A nanobody against UPF0250 protein SO_1163

The target was UPF0250 protein SO_1163 from Gammaproteobacteria: MLNTKFDELMEFPCAFPFKVVGDAHETLTDRVVAVVQKHAPGDYSPTVKASSKGSYYSVTIRVTVTSKDHIETLYTELANIEGVRRVL

The starting nanobody, numbered sequentially rather than by an antibody scheme, was: EVQLVESGGGLVQTGGSLRLSCTASGSISSLYFIGWYRQVPGTQYELVAGIYSNGLKKYEDSVKGRFTISRDNAKNTLYLQMNSLKPEDTGMYYCAGEYLDEVEPSWGQGTQVTVSS

A model of the two together, with the target as the first chain:
């Protein structure tokens, strides 16, 4: 399994819009926020969109990240949420 | 929804170079994320390289330093410059992109890259 890495020239802190796509479930957004709160405490107003067939939700949450390691931790933990299919 | 058309695949020797192109039907700079994915038959797709709307670029570890992603907003075209190709880079390469408010990406048809030893 290959890891993806960001360009080395990023400046921190920066705001990053994480996009989490997972199985449609009423708790998905709350579970996404809980992971984000653990690693970046703050006030969040995520947005949610359903797929055309209604089987998946896409949750967008803007998070201020402080390093490449911070981004990678968030990707890893968001991807570990039950029912999450992909994280961008 | 955006329509994507890839080109530039082919057969090349180990150590060689290829440049893939992906032309979009709409403004490429407004896509939240557009990138190149590859698949070896019988395997899952893997992201090779991508670019976010804000210009931030992302590379798979095994291609960083060898592959360069870029876009030409005036031509609505995404490029992947692939240098120092290895046999393990062989696969079908797809351009895929999505708007932030889309749940599913739009995919191109794919272009075959074959690297011979």
């Amino acid at each position: 399994m290959l890891n993806t890495k960001f360009d080395e020239l990023m400046e921190f802190p920066c705001a990053f819009p994480f996009k989490v796509v997972g199985d449609a479930h009423e708790t998905l957004t709350d579970r996404v926020v809980a992971v984000v709160q653990k690693h970046a405490p703050g006030d969040y107003s995520p947005t949610v969109k359903a797929s055309s067939k209604g089987s998946y939700y896409s949750v967008t949450i803007r998070v201020t990240v402080t390093s490449k390691d911070h981004i990678e931790t968030l990707y890893t933990e968001l991807a570990n949420i039950e029912g999450v299919r992909r994280v961008l | 929804e955006v329509q994507l058309v890839e080109s530039g695949g082919g057969l090349v020797q180990t150590g060689g170079s290829l440049r893939l192109s992906c032309t979009a039907s709409g403004s490429i700079s407004s896509l939240y994320f557009i990138g190149w994915y590859r698949q070896v038959p019988g395997t899952q797709y893997e992201l090779v390289a991508g670019i976010y709307s804000n210009g931030l670029k992302k590379y798979e570890d095994s291609v960083k330093g060898r592959f360069t992603i870029s876009r030409d907003n005036a031509k609505n075209t995404l490029y992947l410059q692939m240098n120092s190709l290895k046999p393990e880079d062989t696969g079908m390469y797809y351009c895929a992109g999505e708007y932030l408010d889309e749940v599913e990406p739009s995919w191109g048809q794919g272009t075959q890259v074959t690297v011979s030893s």

All structures and outcomes here were computed, so every comparison reflects a predicted interface and not a measured affinity.

Round 1 replaced Y with E at binder position 32, in CDR1, and gave a poorer predicted binder. The tyrosine had lain against target P17, K19 and L88 and hydrogen-bonded to the backbone of P17. The variant could not be placed reliably on the target. Glutamate might seem a natural partner for the lysine, but a ring probably suited this largely nonpolar surface better.

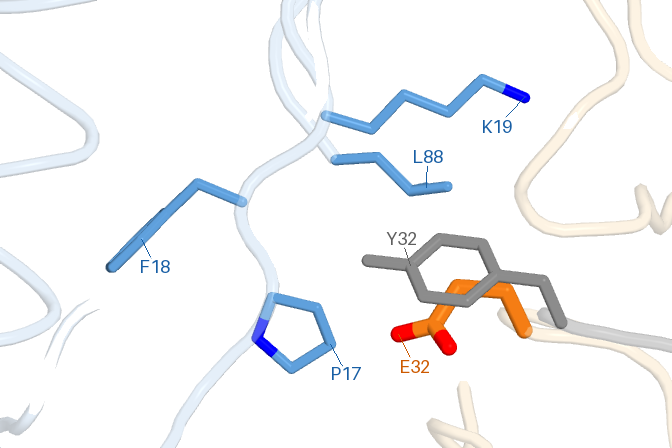
Y to E at position 32 beside target P17, K19 and L88, with the old side chain gray, the new one orange and target residues blue. Only one of the repeated predictions is pictured each time, with dashes for its possible hydrogen bonds; the text goes by what most predictions agree on, which may be fewer bonds.

Round 2 combined Y to S at position 32 with two CDR2 replacements, Y to P at 52 and Y to F at 59. The result was a far poorer predicted binder, with no dependable pose. Besides losing the ring at 32, it lost Y52, which had rested on target F6, F16 and L88 and hydrogen-bonded to target Y75. Position 59 had bound target K5 only through backbone atoms. Proline may also have strained CDR2, but the three effects could not be separated.

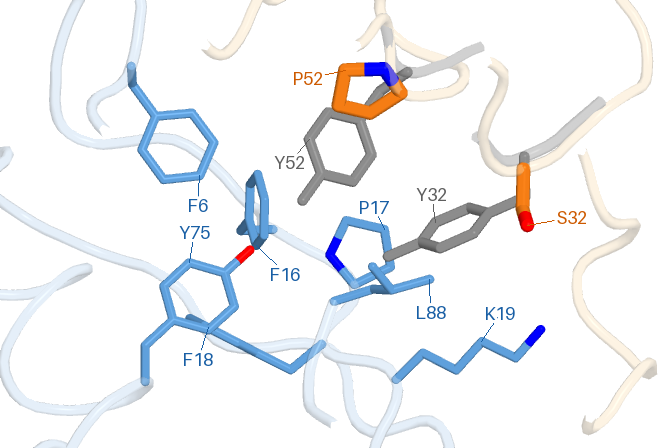
Y to P at 52 and Y to S at 32, laid onto the earlier pose, near target F6, F16, P17, K19, Y75 and L88.

Round 3, K to M at position 58 in CDR2, left predicted binding about the same. The lysine had touched target T4 and F6, whereas methionine reached L2, T4 and Y75. Binder K57 and Y59 lost their backbone hydrogen bonds to target D7 and K5, which suggested that this grip on the N-terminal stretch was negotiable. The baseline kept its lysine.

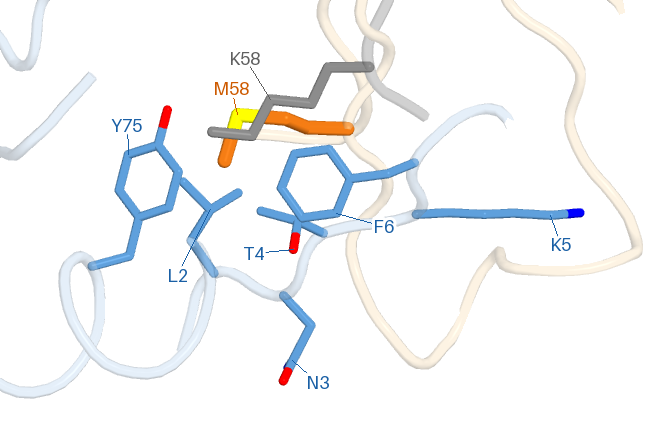
K to M at position 58, with target L2, T4, F6 and Y75.

In round 4, E to A at position 102 in CDR3 made no real difference to the prediction and was not kept. This residue hydrogen-bonded to target K19 through its backbone, which alanine did too, so the carboxylate appeared dispensable.

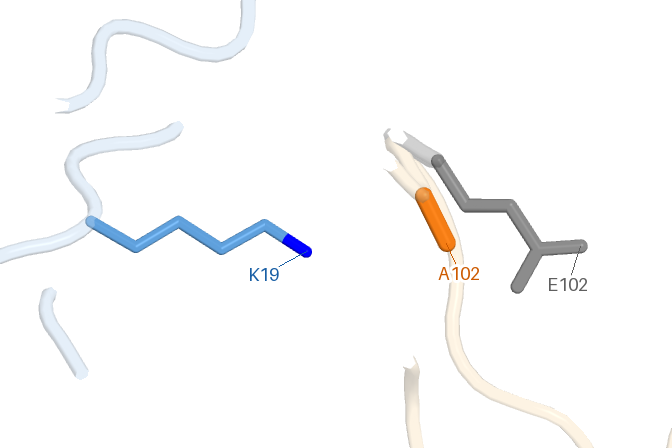
E to A at position 102, next to target K19.

Round 5 made F to Y at position 33, L to Y at 56 and Y to L at 99, one in each CDR, and produced a poorer predicted binder. F33 had leaned on target L88, L56 had covered target F6, M10 and F16, and the backbone of Y99 had bonded to target K19. No trustworthy pose emerged, and no single replacement could be blamed.

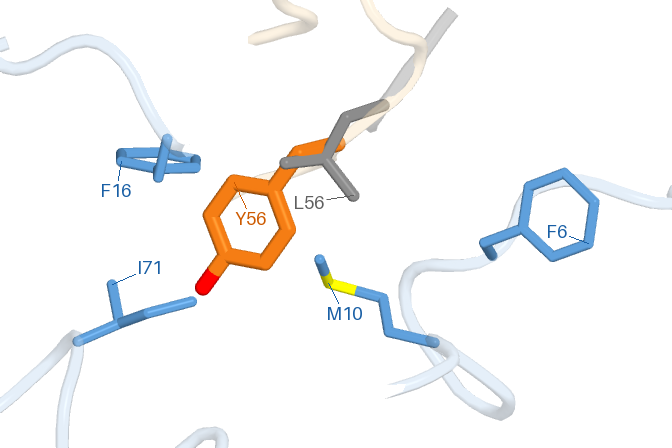
L to Y at position 56, with target F6, M10, F16 and I71.

With Y to H at position 32, round 6 yielded a better predicted binder, which became the baseline. Histidine still covered target P17, K19 and L88, but its hydrogen bond went to the backbone of L88 instead of P17. Binder L100 also came to rest on target P17. The smaller ring may have preserved the flat contact while leaving room for CDR3 to settle alongside.

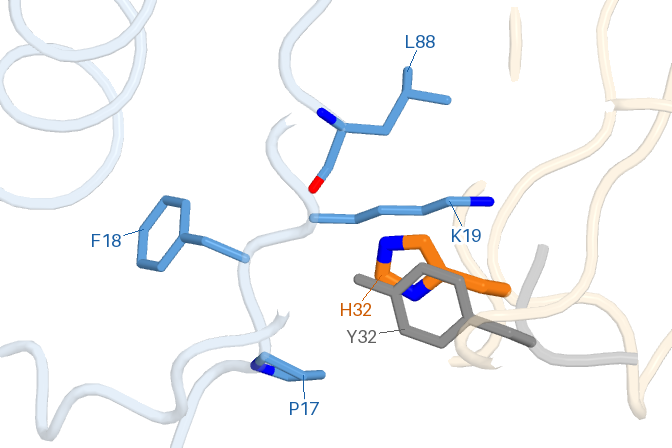
Y to H at position 32, among target P17, K19 and L88.

Round 7 changed Y to N at position 52. This was a better predicted binder and was carried forward. The tyrosine had been packed against target Y75 and L88 and hydrogen-bonded to Y75, while asparagine only grazed F16 and Y75. The new contacts came from its neighbors: binder N54 met target F16, and binder L56 and K58 met target Y75. Removing the bulky ring plausibly let the rest of CDR2 move in.

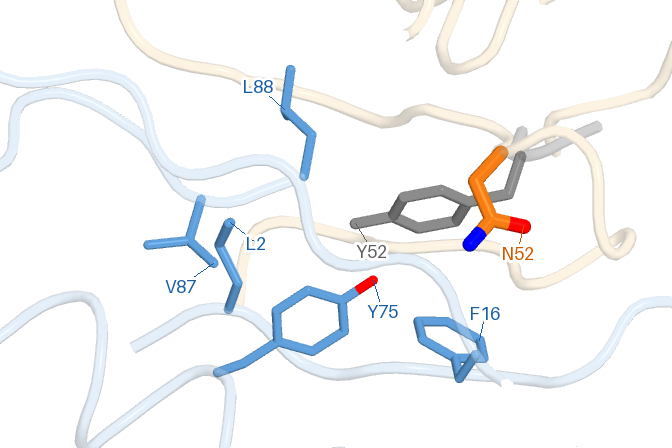
Y to N at position 52, with target F16, Y75 and L88.

D to Q at position 101 in CDR3, tested in round 8, gave a much poorer predicted binder that had no reliable placement. The aspartate's only contact had been a backbone hydrogen bond to target K49, which glutamine could in principle also make, so the contacts did not explain the drop. Aspartate often stabilizes turns and may have been shaping the loop.

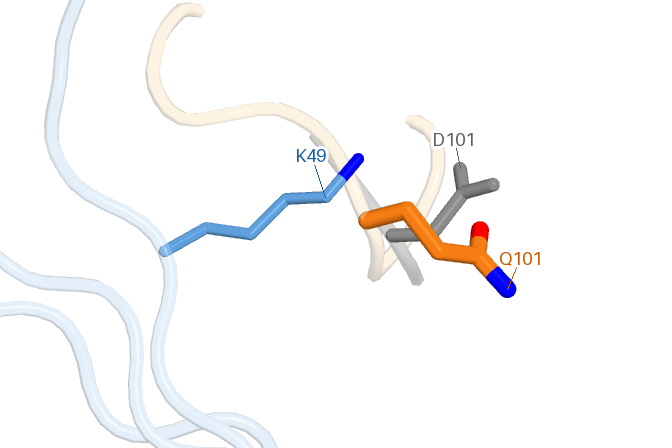
D to Q at position 101, laid onto the earlier pose, beside target K49.

Round 9 swapped V for the similarly shaped T, that is, V to T at position 103, and the variant was a poorer predicted binder. Threonine sat on the same target residues, K49, A50, S51 and S58, but the backbone hydrogen bond to target R86 disappeared. Binder E104 also lost its packing on target S51 and its bond to the S52 backbone. A hydroxyl in place of a methyl probably fitted this spot less well.

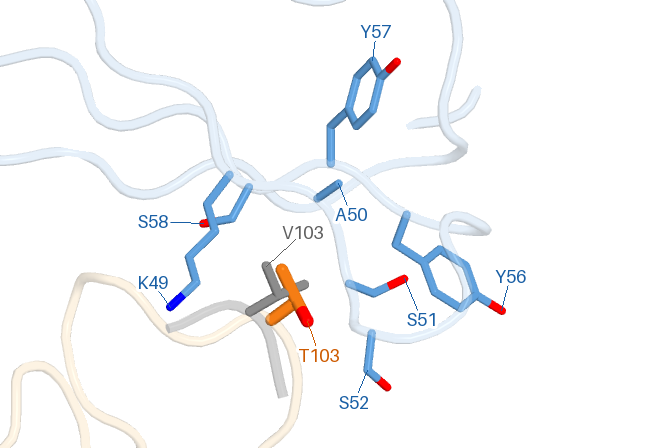
V to T at position 103, against target K49, A50, S51 and S58.

In round 10, E to D at position 104 was neither a better nor a poorer predicted binder, and the baseline stood. The shorter acid gave up packing on target S51 but kept the hydrogen bonds to the side chain and backbone of S52, which seemed to be the more important part.

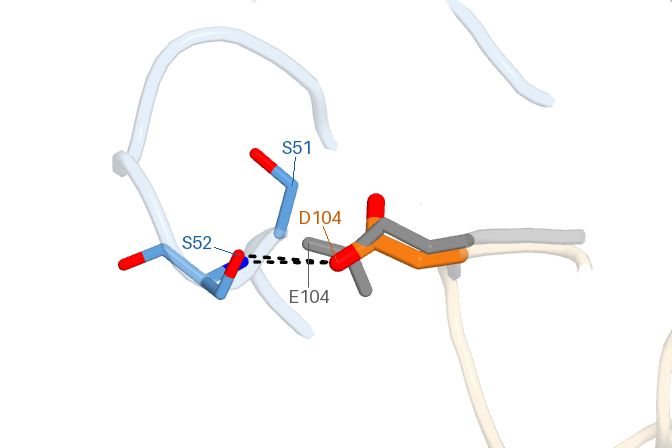
E to D at position 104, with target S51 and S52.

Round 11, L to Q at position 56, made a far poorer predicted binder. Leucine had been packed on target T4, F6 and Y75, whereas glutamine merely brushed M10, K68 and I71. A flexible amide was presumably a poor cover for this hydrophobic patch. Over in CDR3, binder E104 also let go of the target S52 backbone.

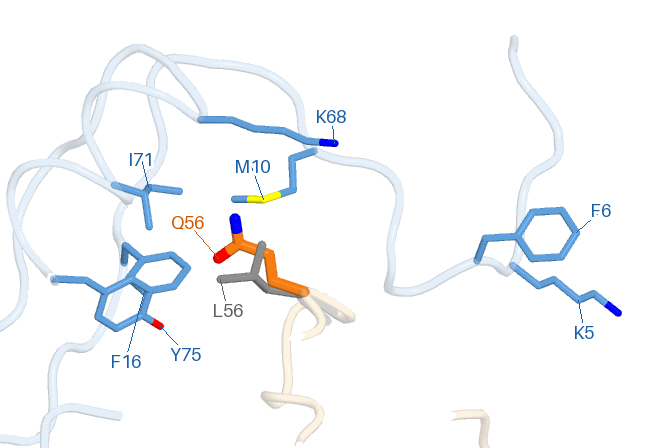
L to Q at position 56, near target F6, M10, K68, I71 and Y75.

Round 12 tried H to Y at position 32, restoring the original residue, and the outcome was a far poorer predicted binder. Locally little looked amiss: tyrosine covered target P17, K19 and L88 and bonded to the backbones of both P17 and L88. The bond to L88 therefore could not account for histidine's advantage. However, binder L100 came off target P17 and binder E104 lost the target S52 backbone, consistent with the larger ring disturbing CDR3 in this setting.

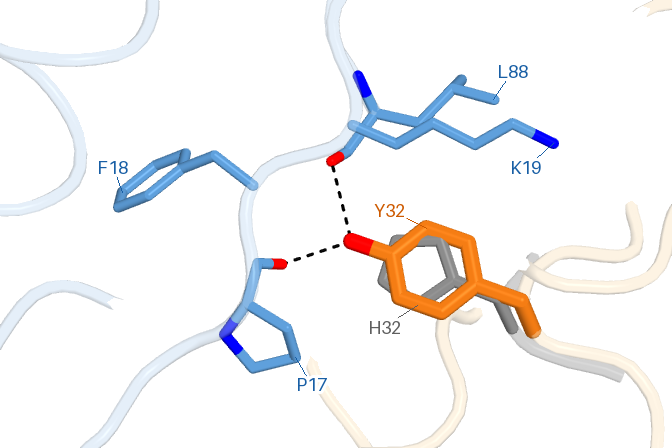
H to Y at position 32, with target P17, K19 and L88.

L to V at position 100 followed in round 13 and gave a much poorer predicted binder. Leucine had spanned target P17 and T60, but valine made only glancing contact with K19 and T60, and the bond from binder E104 to the target S52 backbone went again. Valine was just as nonpolar, so the likely problem was its shorter reach.

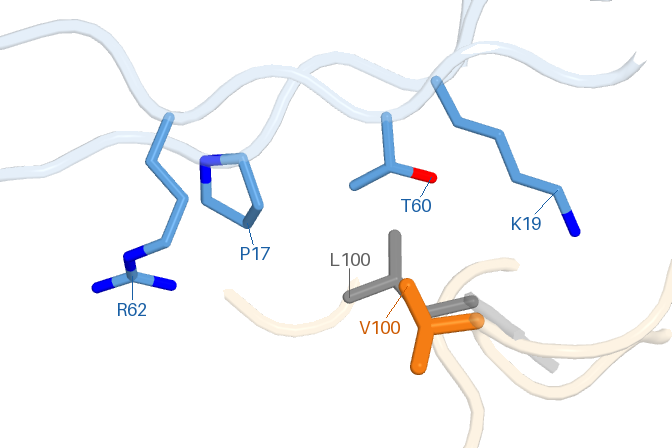
L to V at position 100, with target P17, K19 and T60.

Round 14 brought together N to S at position 54, L to Y at 56 and P to A at 105. This better predicted binder became the baseline. Serine touched target F16 as asparagine had, and position 105 stayed at the fringe of target R86. The visible change was at 56, where tyrosine spread over target M10, F16, I71 and Y75 and hydrogen-bonded to E72, a sensible arrangement for a hydrophobic patch with an acidic rim. Binder E98 also gained packing on target R86, while binder D101 lost its bond to target K49. Y56 could not take sole credit, since it was never tested alone and had also been part of the poorer variant in round 5.

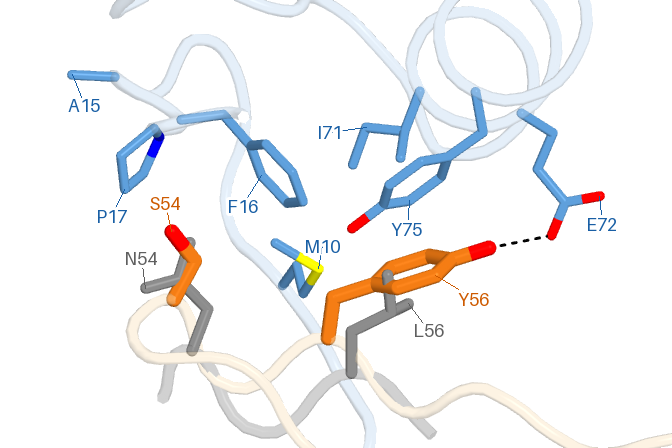
L to Y at 56 and N to S at 54, with target M10, F16, I71, E72 and Y75.

Round 15 replaced F with L at position 33, giving a far poorer predicted binder. Both side chains touched target L88, so the direct contact explained little. Binder N52 lost the hydrogen bond it had by then formed with target Y75, and binder E98 lost its packing on target R86, although binder D101 regained target K49. The phenyl ring may have been bracing the neighboring loops.

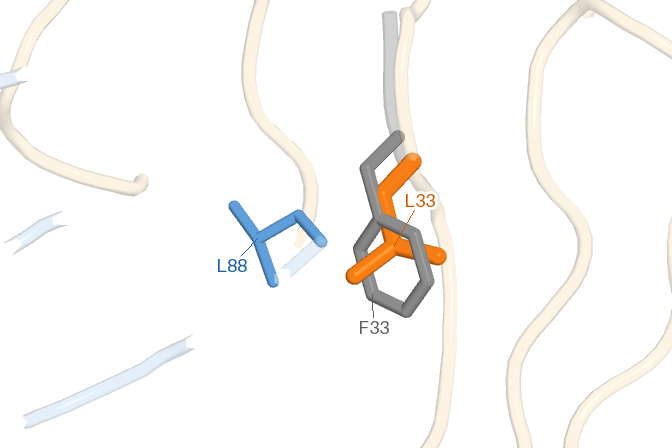
F to L at position 33, beside target L88.

Round 16 made H to Y at position 32, N to F at 52 and Y to L at 56. It was a comparable predicted binder, and the baseline was retained. The pose shifted toward the target's N-terminal stretch: F52 lay on target M1, F6 and F16, and L56 on target F6, E8 and M10. Y32 kept target P17 and L88, while binder K58 left target Y75 and V87. New nonpolar contacts apparently offset the losses, so the cost of Y32 seemed to depend on its surroundings.

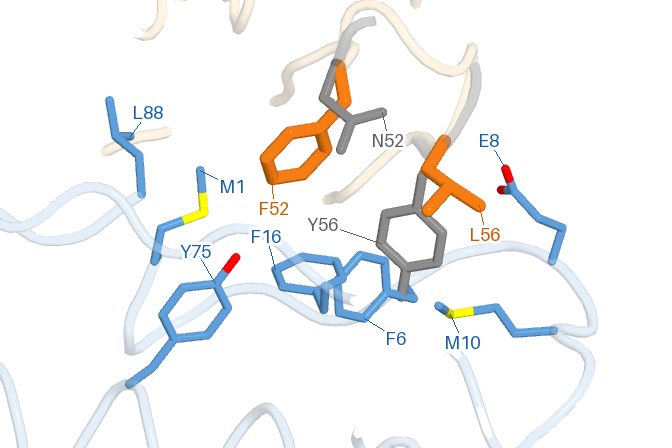
Y to L at 56 and N to F at 52, with the old binder laid onto the new pose, near target M1, F6, E8, M10 and F16.

The best design overall was that of round 14, carrying H32, N52, S54, Y56 and A105. It was a far better predicted binder than the start, with a confidently modelled interface: EVQLVESGGGLVQTGGSLRLSCTASGSISSLHFIGWYRQVPGTQYELVAGINSSGYKKYEDSVKGRFTISRDNAKNTLYLQMNSLKPEDTGMYYCAGEYLDEVEASWGQGTQVTVSS

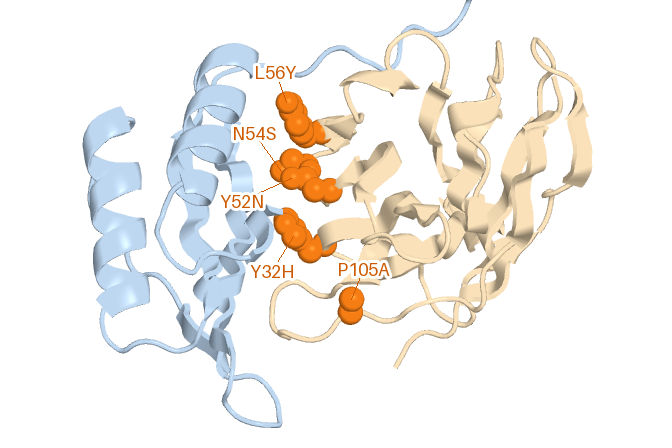
The final complex, with the target pale blue, the binder pale orange and the side chains that differ from the start as orange spheres.

For this target, the predictions favored a compact ring at binder position 32, over target P17, K19 and L88, with phenylalanine beside it at 33. In CDR2 they favored a small polar residue at 52 and a large, mostly nonpolar one at 56, where tyrosine covered target M10, F16, I71 and Y75 and reached E72. An aromatic at 52 held its own only in a shifted pose with other replacements.

In CDR3, the favored arrangement had leucine at 100 reaching target P17 and T60, aspartate at 101, valine at 103 on target K49 to S51 and S58, and either acid at 104 for target S52. Binder E98 formed salt bridges with target K19 and R86, though it was never varied. Positions 58 and 102 tolerated the replacements tried. The predictions argued against an acid at 32, leucine at 33, glutamine at 56 or 101, a shorter side chain at 100 and a hydroxyl at 103.